The target is a tautomerase cis-CaaD-like domain-containing protein from an Acidimicrobiaceae bacterium, possibly a single domain of it: MPFYHAIVRPEVLAPADREALSKDVTNVHCDVTGAPRTFVHVLYTVDDANRLPDDIDVLYRANIRSGRTTEQKAELTTRLQNATAERTSASASRVAIHIEETEASFVMEGGSLLPEPGSPEEEAWKALDT

The starting binder is a nanobody of 123 residues: QVQLQESGGGLVQAGGSLRLSCTTSGLTINEAVISWFRQAPGEEREFVGAIEYILGDTDYADSVKGRFTISRDNAKNTFYLQMNSLKTEDTAVYYCAASTVISNYRAEDYDYWGQGTQVTVSS

Folding the sequences together gives this model.
């Protein structure tokens, strides 16, 4: 965790470009939060059912730990919008980010409890970045 | 700036129906959720239901599921709470609220609130 589910309008992002965008999403998340890169997940779905409104090309459903600051969430949003605009045919104004917060106590990774943001355990967890 | 205003409250008999409106201005794609809360005298604000701003998926508190429905009219920038099969325990001030965050629907996570509209359900 975190988990970014990108719902993408058809033809906005070529499948071949998912790797580059996923690296950008991972870098933004890690720069803003200090999380290790290896725990950032990006899932893609194509909006074949045409559920996105006409003025949105990409929606991220971002599941992140509770305890991020308002400033961190705003920076995450702005930087994801910009990074997505660089990798897709979408402009930043057509990229939405909806954040879902989950308490670390409800999350297990590799059989271990996810640390609380700002805890001593988090510093050890951050050191796992490779 | 996000502004929210509720309307449509009033007195209704148990078993009856009422539709509340939440008229909005200044919402952006960064708002994730529009929600209804209610507060009875001496109680904390209680989550009633939510609608995701972009995809329109809805979620409801167990106490109202099957009786209350949230919908929207984009042309009027308005969200509705349709309340059916009303019970006296539904008596409260109803608020609409907006947040950039979807979580456990805690009132403290909502940045923008309407003024509230009174709903009174008589037996």
């Amino acid at each position: 965790m975190p988990f970014y589910h990108a719902i993408v309008r058809p033809e906005v992002l070529a499948p071949a470009d998912r790797e580059a965008l996923s690296k950008d999403v991972t870098n933004v998340h890690c720069d803003v939060t200090g999380a290790p890169r290896t725990f950032v997940h990006v899932l893609y779905t194509v909006d074949d059912a045409n559920r996105l409104p006409d003025d949105i090309d990409v929606l991220y459903r971002a599941n992140i730990r509770s305890g991020r600051t308002t400033e961190q969430k705003a920076e995450l949003t702005t930087r994801l919008q910009n990074a997505t605009a660089e990798r897709t045919s979408a402009s930043a104004s057509r990229v939405a980010i909806h954040i879902e917060e989950t308490e670390a106590s409800f999350v297990m990774e590799g059989g271990s409890l996810l640390p609380e943001p700002g805890s001593p355990e988090e510093e050890a967890w951050k050191a796992l970045d490779t | 700036q996000v502004q929210l205003q509720e309307s449509g409250g009033g007195l209704v008999q148990a078993g009856g129906s009422l539709r509340l409106s939440c008229t909005t201005s200044g919402l952006t794609i960064n708002e994730a959720v529009i929600s209804w809360f209610r507060q009875a005298p001496g109680e904390e604000r209680e989550f009633v239901g939510a609608i995701e701003y972009i995809l329109g998926d809805t979620d409801y508190a167990d106490s109202v599921k099957g009786r209350f429905t949230i919908s929207r009219d984009n042309a009027k920038n308005t969200f509705y709470l349709q309340m059916n099969s009303l019970k006296t325990e539904d008596t409260a001030v109803y608020y609409c609220a907006a947040s950039t965050v979807i979580s456990n629907y805690r009132a403290e996570d909502y940045d923008y609130w309407g003024q509230g509209t009174q709903v009174t359900v008589s037996s």

The site combines a stretch of target strand, V95 to E101, with strand residues I7, L59 and R61 and a loop running from R51 to I56. The binder's CDR1 lies against target H98, CDR2 reaches the loop and both arginines, and CDR3 pairs its backbone with target I99. Residues are numbered sequentially along each chain, without an antibody numbering scheme.

All structures and outcomes here are computed predictions, untested by experiment. Each candidate is built from and compared with the template, the best design so far, and every substitution is in the binder.

If L55E is made in CDR2, binding will probably be compromised. Binder L55 rests against target R51, L52 and L59, whereas the glutamate variant cannot be placed reliably. Despite the nearby arginine, this spot seems to suit a nonpolar side chain, perhaps because a carboxylate is costly to remove from water.

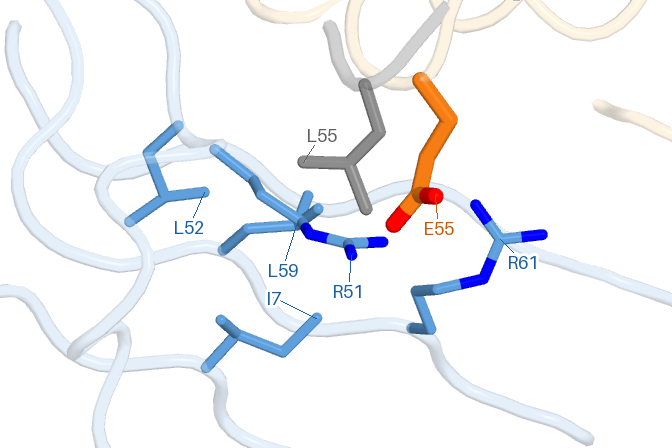
L55E is shown with the old side chain in gray, the new one in orange, and target I7, R51, L52, L59 and R61 in blue. Each close-up shows one of several predicted models, with close polar atoms joined by dashes; the discussion ignores those that don't recur across predictions.

R106H, in CDR3: no predicted change in binding. Binder R106 only grazes target E103, and histidine finds no lasting partner, which suggests a peripheral position. Binder V101 picks up contact with target I99, but the template stays as it is.

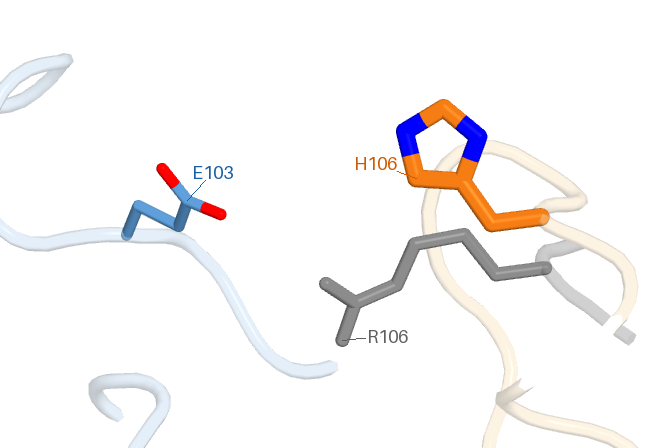
R106H is shown with target E103.

With E52Y in CDR2, the binder is expected to hold the target more loosely. Binder E52 forms a salt bridge with target R61, and the tyrosine variant has no dependable pose. Losing the charge pair is a plausible cause, though the bulkier ring may also matter.

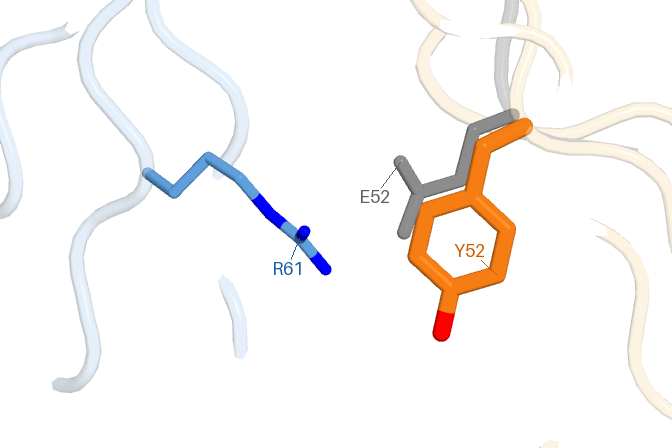
E52Y is shown beside target R61.

For I54G in CDR2, the computed verdict is a gain. Binder I54 packs against target P53, L59 and H98, which glycine hardly reaches. Elsewhere, binder Y53 gains a hydrogen bond to target D55 and binder I29 meets target R94 and V95, while binder E31 loses its backbone hydrogen bond to target H98. Removing the side chain may let the neighboring loops settle differently. This candidate becomes the template.

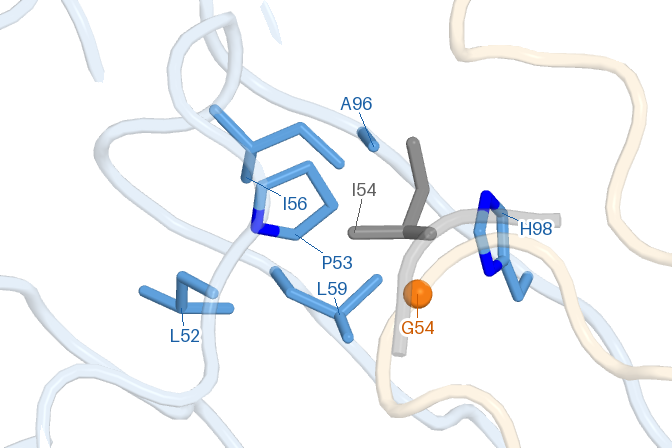
I54G is shown among target L52, P53, I56, L59, A96 and H98.

Making I102L in CDR3 is predicted to leave binding untouched. Leucine keeps the backbone hydrogen bond with target I99 and the packing against target E100, though a backbone bond with target E101 goes. The two isomers appear to serve about equally here, and the template keeps I102.

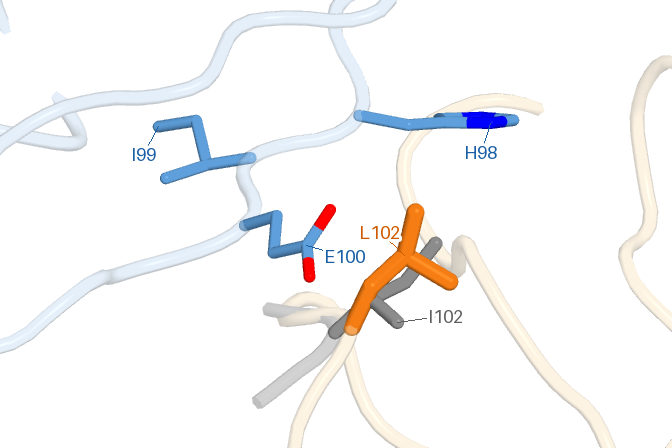
I102L is shown with target H98, I99 and E100.

G54L, in CDR2: a worse binder, by prediction. Binder G54 sits at the edge of contact with target R51, P53, L59 and H98, and with leucine no clear binding arrangement emerges. Since both isoleucine and leucine trail glycine, the position seems to favor minimal bulk or glycine's backbone freedom.

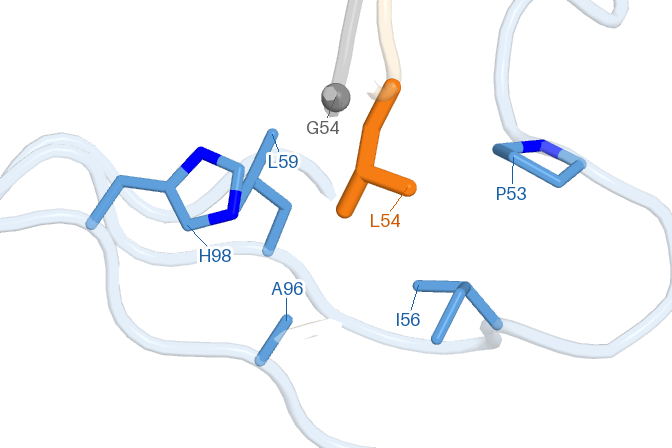
G54L is shown among target P53, I56, L59, A96 and H98.

With N30S in CDR1, the modelled binding is much like the template's. Binder N30 hydrogen-bonds to target Q81, while serine makes no persistent contact. That bond apparently adds little, as often happens when water can satisfy the same polar groups. The template retains N30.

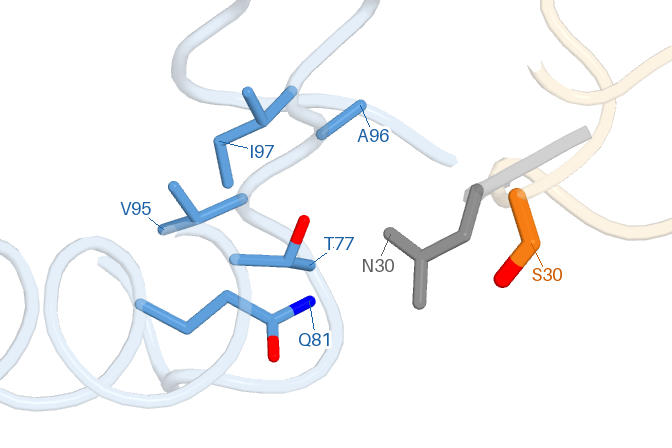
N30S is shown near target T77, Q81, V95, A96 and I97.

For L55H in CDR2 together with V101Y in CDR3, the predicted verdict is a large loss. In the template, binder L55 nestles against target I7, R51, L52 and L59 and makes a backbone hydrogen bond to R51, while binder V101 touches target K73 and E101. The new candidate cannot be positioned with any certainty. A polar histidine may suit the leucine's site poorly, as glutamate seems to, but the tyrosine could also be responsible.

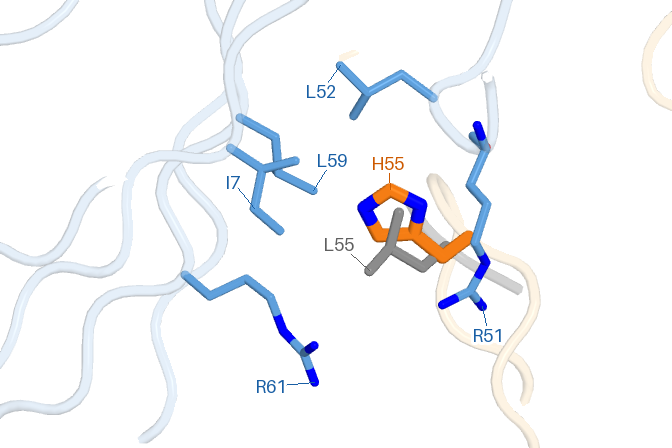
L55H is laid onto the template's pose, with target I7, R51, L52, L59 and R61.

If E31V is made in CDR1, binding is expected to improve. Binder E31 only brushes target H98, whereas V31 restores the backbone hydrogen bond to it. Binder N30 also switches its hydrogen bond from target Q81 to the backbone of target I97. Valine favors extended backbones, so it may help align CDR1 with the target strand. V31 joins G54 in the template.

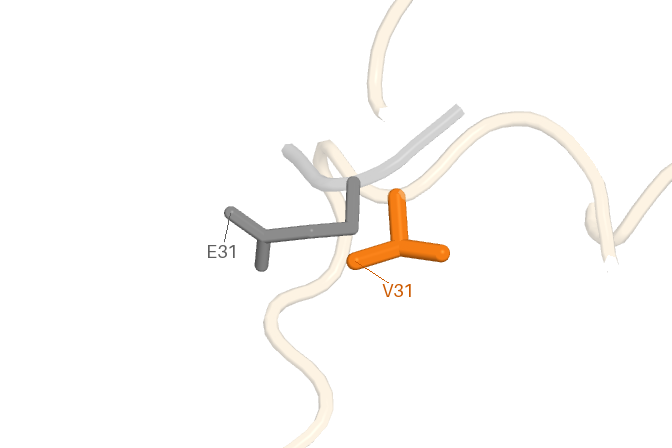
E31V is shown with no target residue close enough to be drawn.

T100P, in CDR3: a worse binder in the model. Threonine and proline both make only glancing contact with target I99. Farther off, binder I29 gains packing against target S93, and binder N30 loses its bond to the backbone of target I97. Proline restricts the backbone and lacks an amide hydrogen, so it may disturb the loop, but the local contacts do not explain the loss.

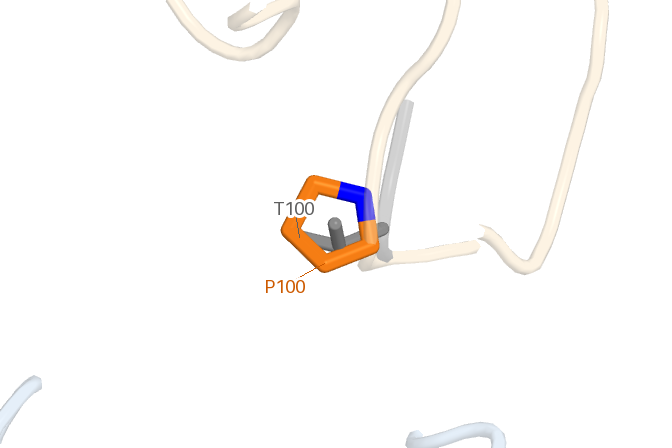
T100P is shown on its own, as no target residue lies near enough to appear.

With V101L and I102L together in CDR3, the binder is predicted to hold the target more tightly. Binder V101 only skims target I99 and E101 in this template, whereas the longer leucine settles against I99. Binder L102 keeps the backbone pairing with target I99 and adds packing against target H98, I99 and E100. The pair may cover this strand more fully. I102L alone is neutral on an earlier template, but V101L is never tried alone, so the gain belongs to the combination. Both leucines enter the template.

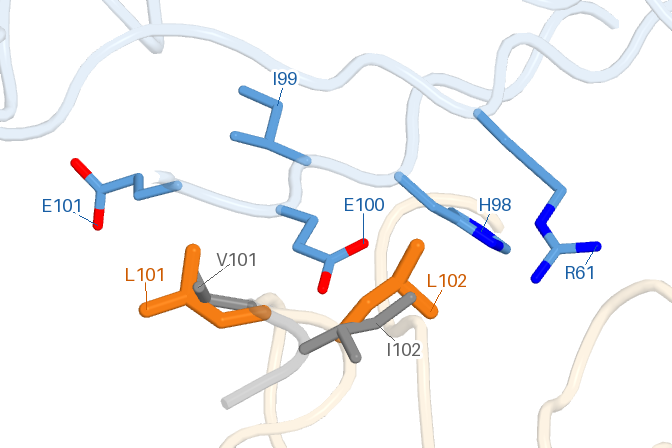
V101L and I102L are shown with target R61, H98, I99, E100 and E101.

For A32S in CDR1, the computed verdict is a loss. Alanine and serine both lie against target H98, so the contacts offer no explanation. One possibility is that the added hydroxyl is partly buried without a hydrogen-bonding partner. The template keeps A32.

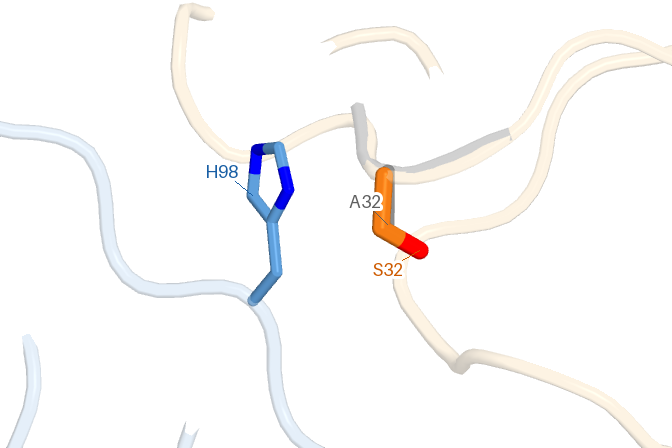
A32S is shown against target H98.

If S103Q is made in CDR3, predicted binding stays about the same. Binder S103 lightly touches target E100, and glutamine touches target E101 just as lightly. The longer polar side chain apparently finds nothing firm to hold, and the substitution is not carried forward.

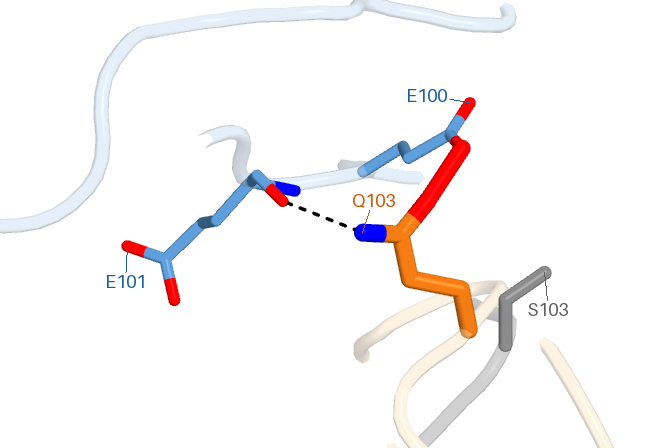
S103Q is shown with target E100 and E101.

N30S in CDR1 plus S103G in CDR3: a far better binder, by prediction. Binder N30 gives up its hydrogen bond to the backbone of target I97, leaving a serine that merely grazes target H98. Binder G103, like the serine before it, hardly meets target E100. These contacts do not account for so large a gain. Glycine may let the backbone relax beside binder L102, but S103G is never tried alone, and the neutral result for N30S comes from a different template, so neither can take sole credit. The template adopts both.

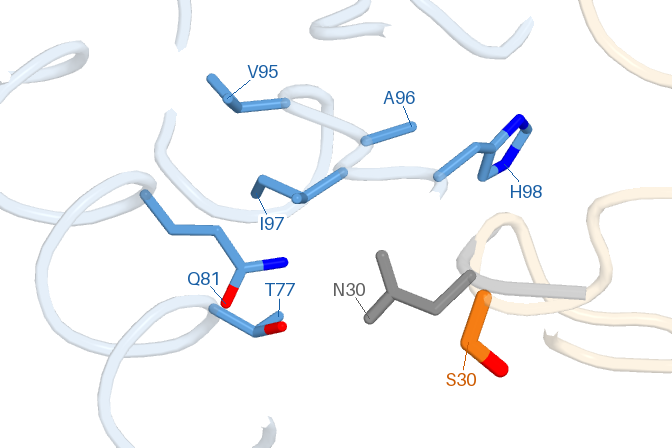
N30S is shown near target T77, Q81, V95, A96, I97 and H98.

With I29F in CDR1 and L102R in CDR3, the binder is expected to hold the target far more loosely. Binder I29 fits against target D55, I56, R94, V95 and A96 and makes a backbone hydrogen bond to target H98, whereas phenylalanine meets only target S93 and A96. Binder R102 keeps the leucine's backbone pairing and packing and adds a salt bridge to target E100, but it also brings its positive charge up against target R61.

The changes spread: binder Y53 loses its packing against target D55, binder L55 and D57 both engage target R61, and binder L101 reaches target E101. A poorly fitting ring, charge repulsion or both may outweigh the new contacts, and neither substitution is kept.

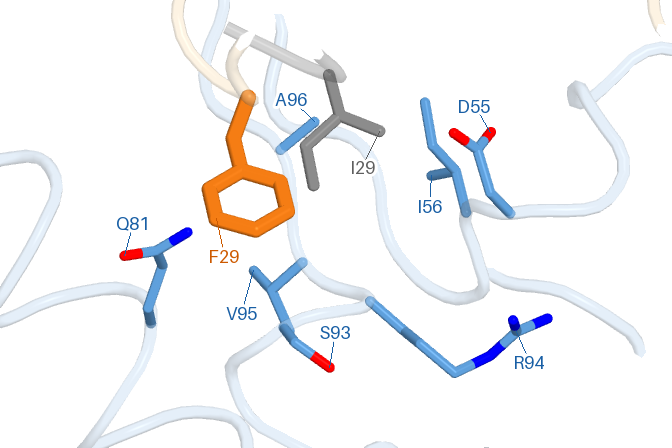
I29F is shown among target D55, I56, Q81, S93, R94, V95 and A96.

For L102S in CDR3, the modelled verdict is a large loss. Serine preserves the backbone hydrogen bond with target I99 but loses the leucine's packing against target H98 and E100. Since isoleucine and leucine are both tolerated here, the position seems to need a sizeable nonpolar side chain, perhaps in part to shield the backbone pairing from water.

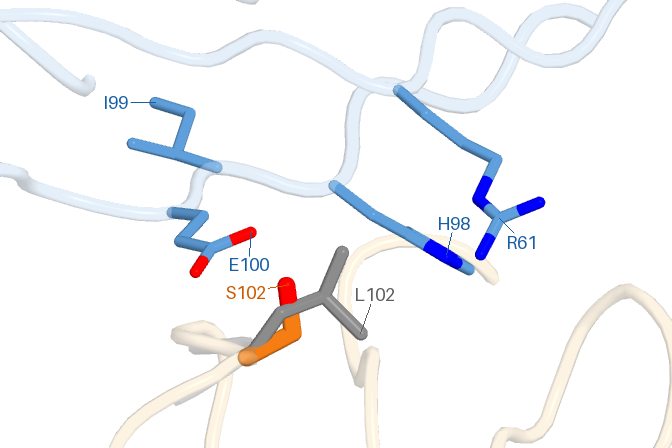
L102S is shown with target R61, H98, I99 and E100.

The best design overall carries N30S, E31V, I54G, V101L, I102L and S103G. It is predicted to bind far better than the starting nanobody, and its interface is modelled with confidence.

Its sequence is: QVQLQESGGGLVQAGGSLRLSCTTSGLTISVAVISWFRQAPGEEREFVGAIEYGLGDTDYADSVKGRFTISRDNAKNTFYLQMNSLKTEDTAVYYCAASTLLGNYRAEDYDYWGQGTQVTVSS

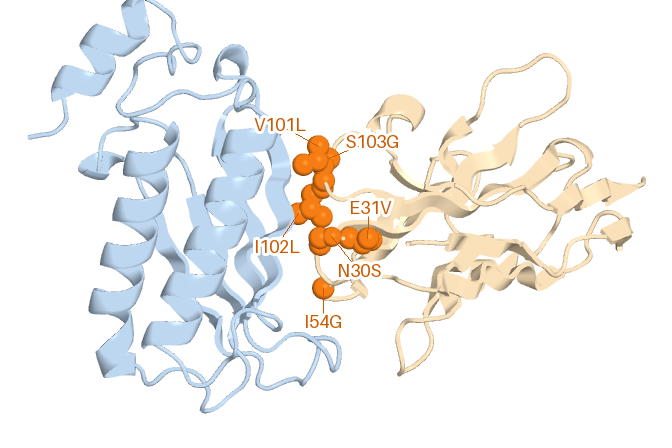
The whole final complex is shown with the target in pale blue, the binder in pale orange, and the side chains that differ from the start as orange spheres.

The predictions favor a binder that grips the target strand around H98 and I99 with both backbone hydrogen bonds and aliphatic side chains. In CDR1, that means isoleucine at 29 packing against target D55, I56 and R94 to A96, valine at 31 bonding through its backbone to target H98, and a small nonpolar alanine at 32. In CDR3, it means leucines at 101 and 102, with the backbone of 102 paired to target I99. Serine at 30 and glycine at 103 are favored as a pair, though they scarcely touch the target.

In CDR2, the predictions favor acidic residues at 52 and 57 facing target R61 and R51, although only position 52 is probed by substitution. Binder Y53, also never varied, lies along the target loop and hydrogen-bonds to target D55. Next to it, glycine is preferred at 54, and leucine at 55 covers target I7, R51 and L52.

The computed results argue against glutamate at binder position 55, tyrosine at 52, bulky aliphatic residues at 54, serine at 32 or 102, and proline at 100. L55H with V101Y and I29F with L102R are strongly disfavored as pairs, while S103Q and R106H, at the rim of the interface, bring no predicted benefit.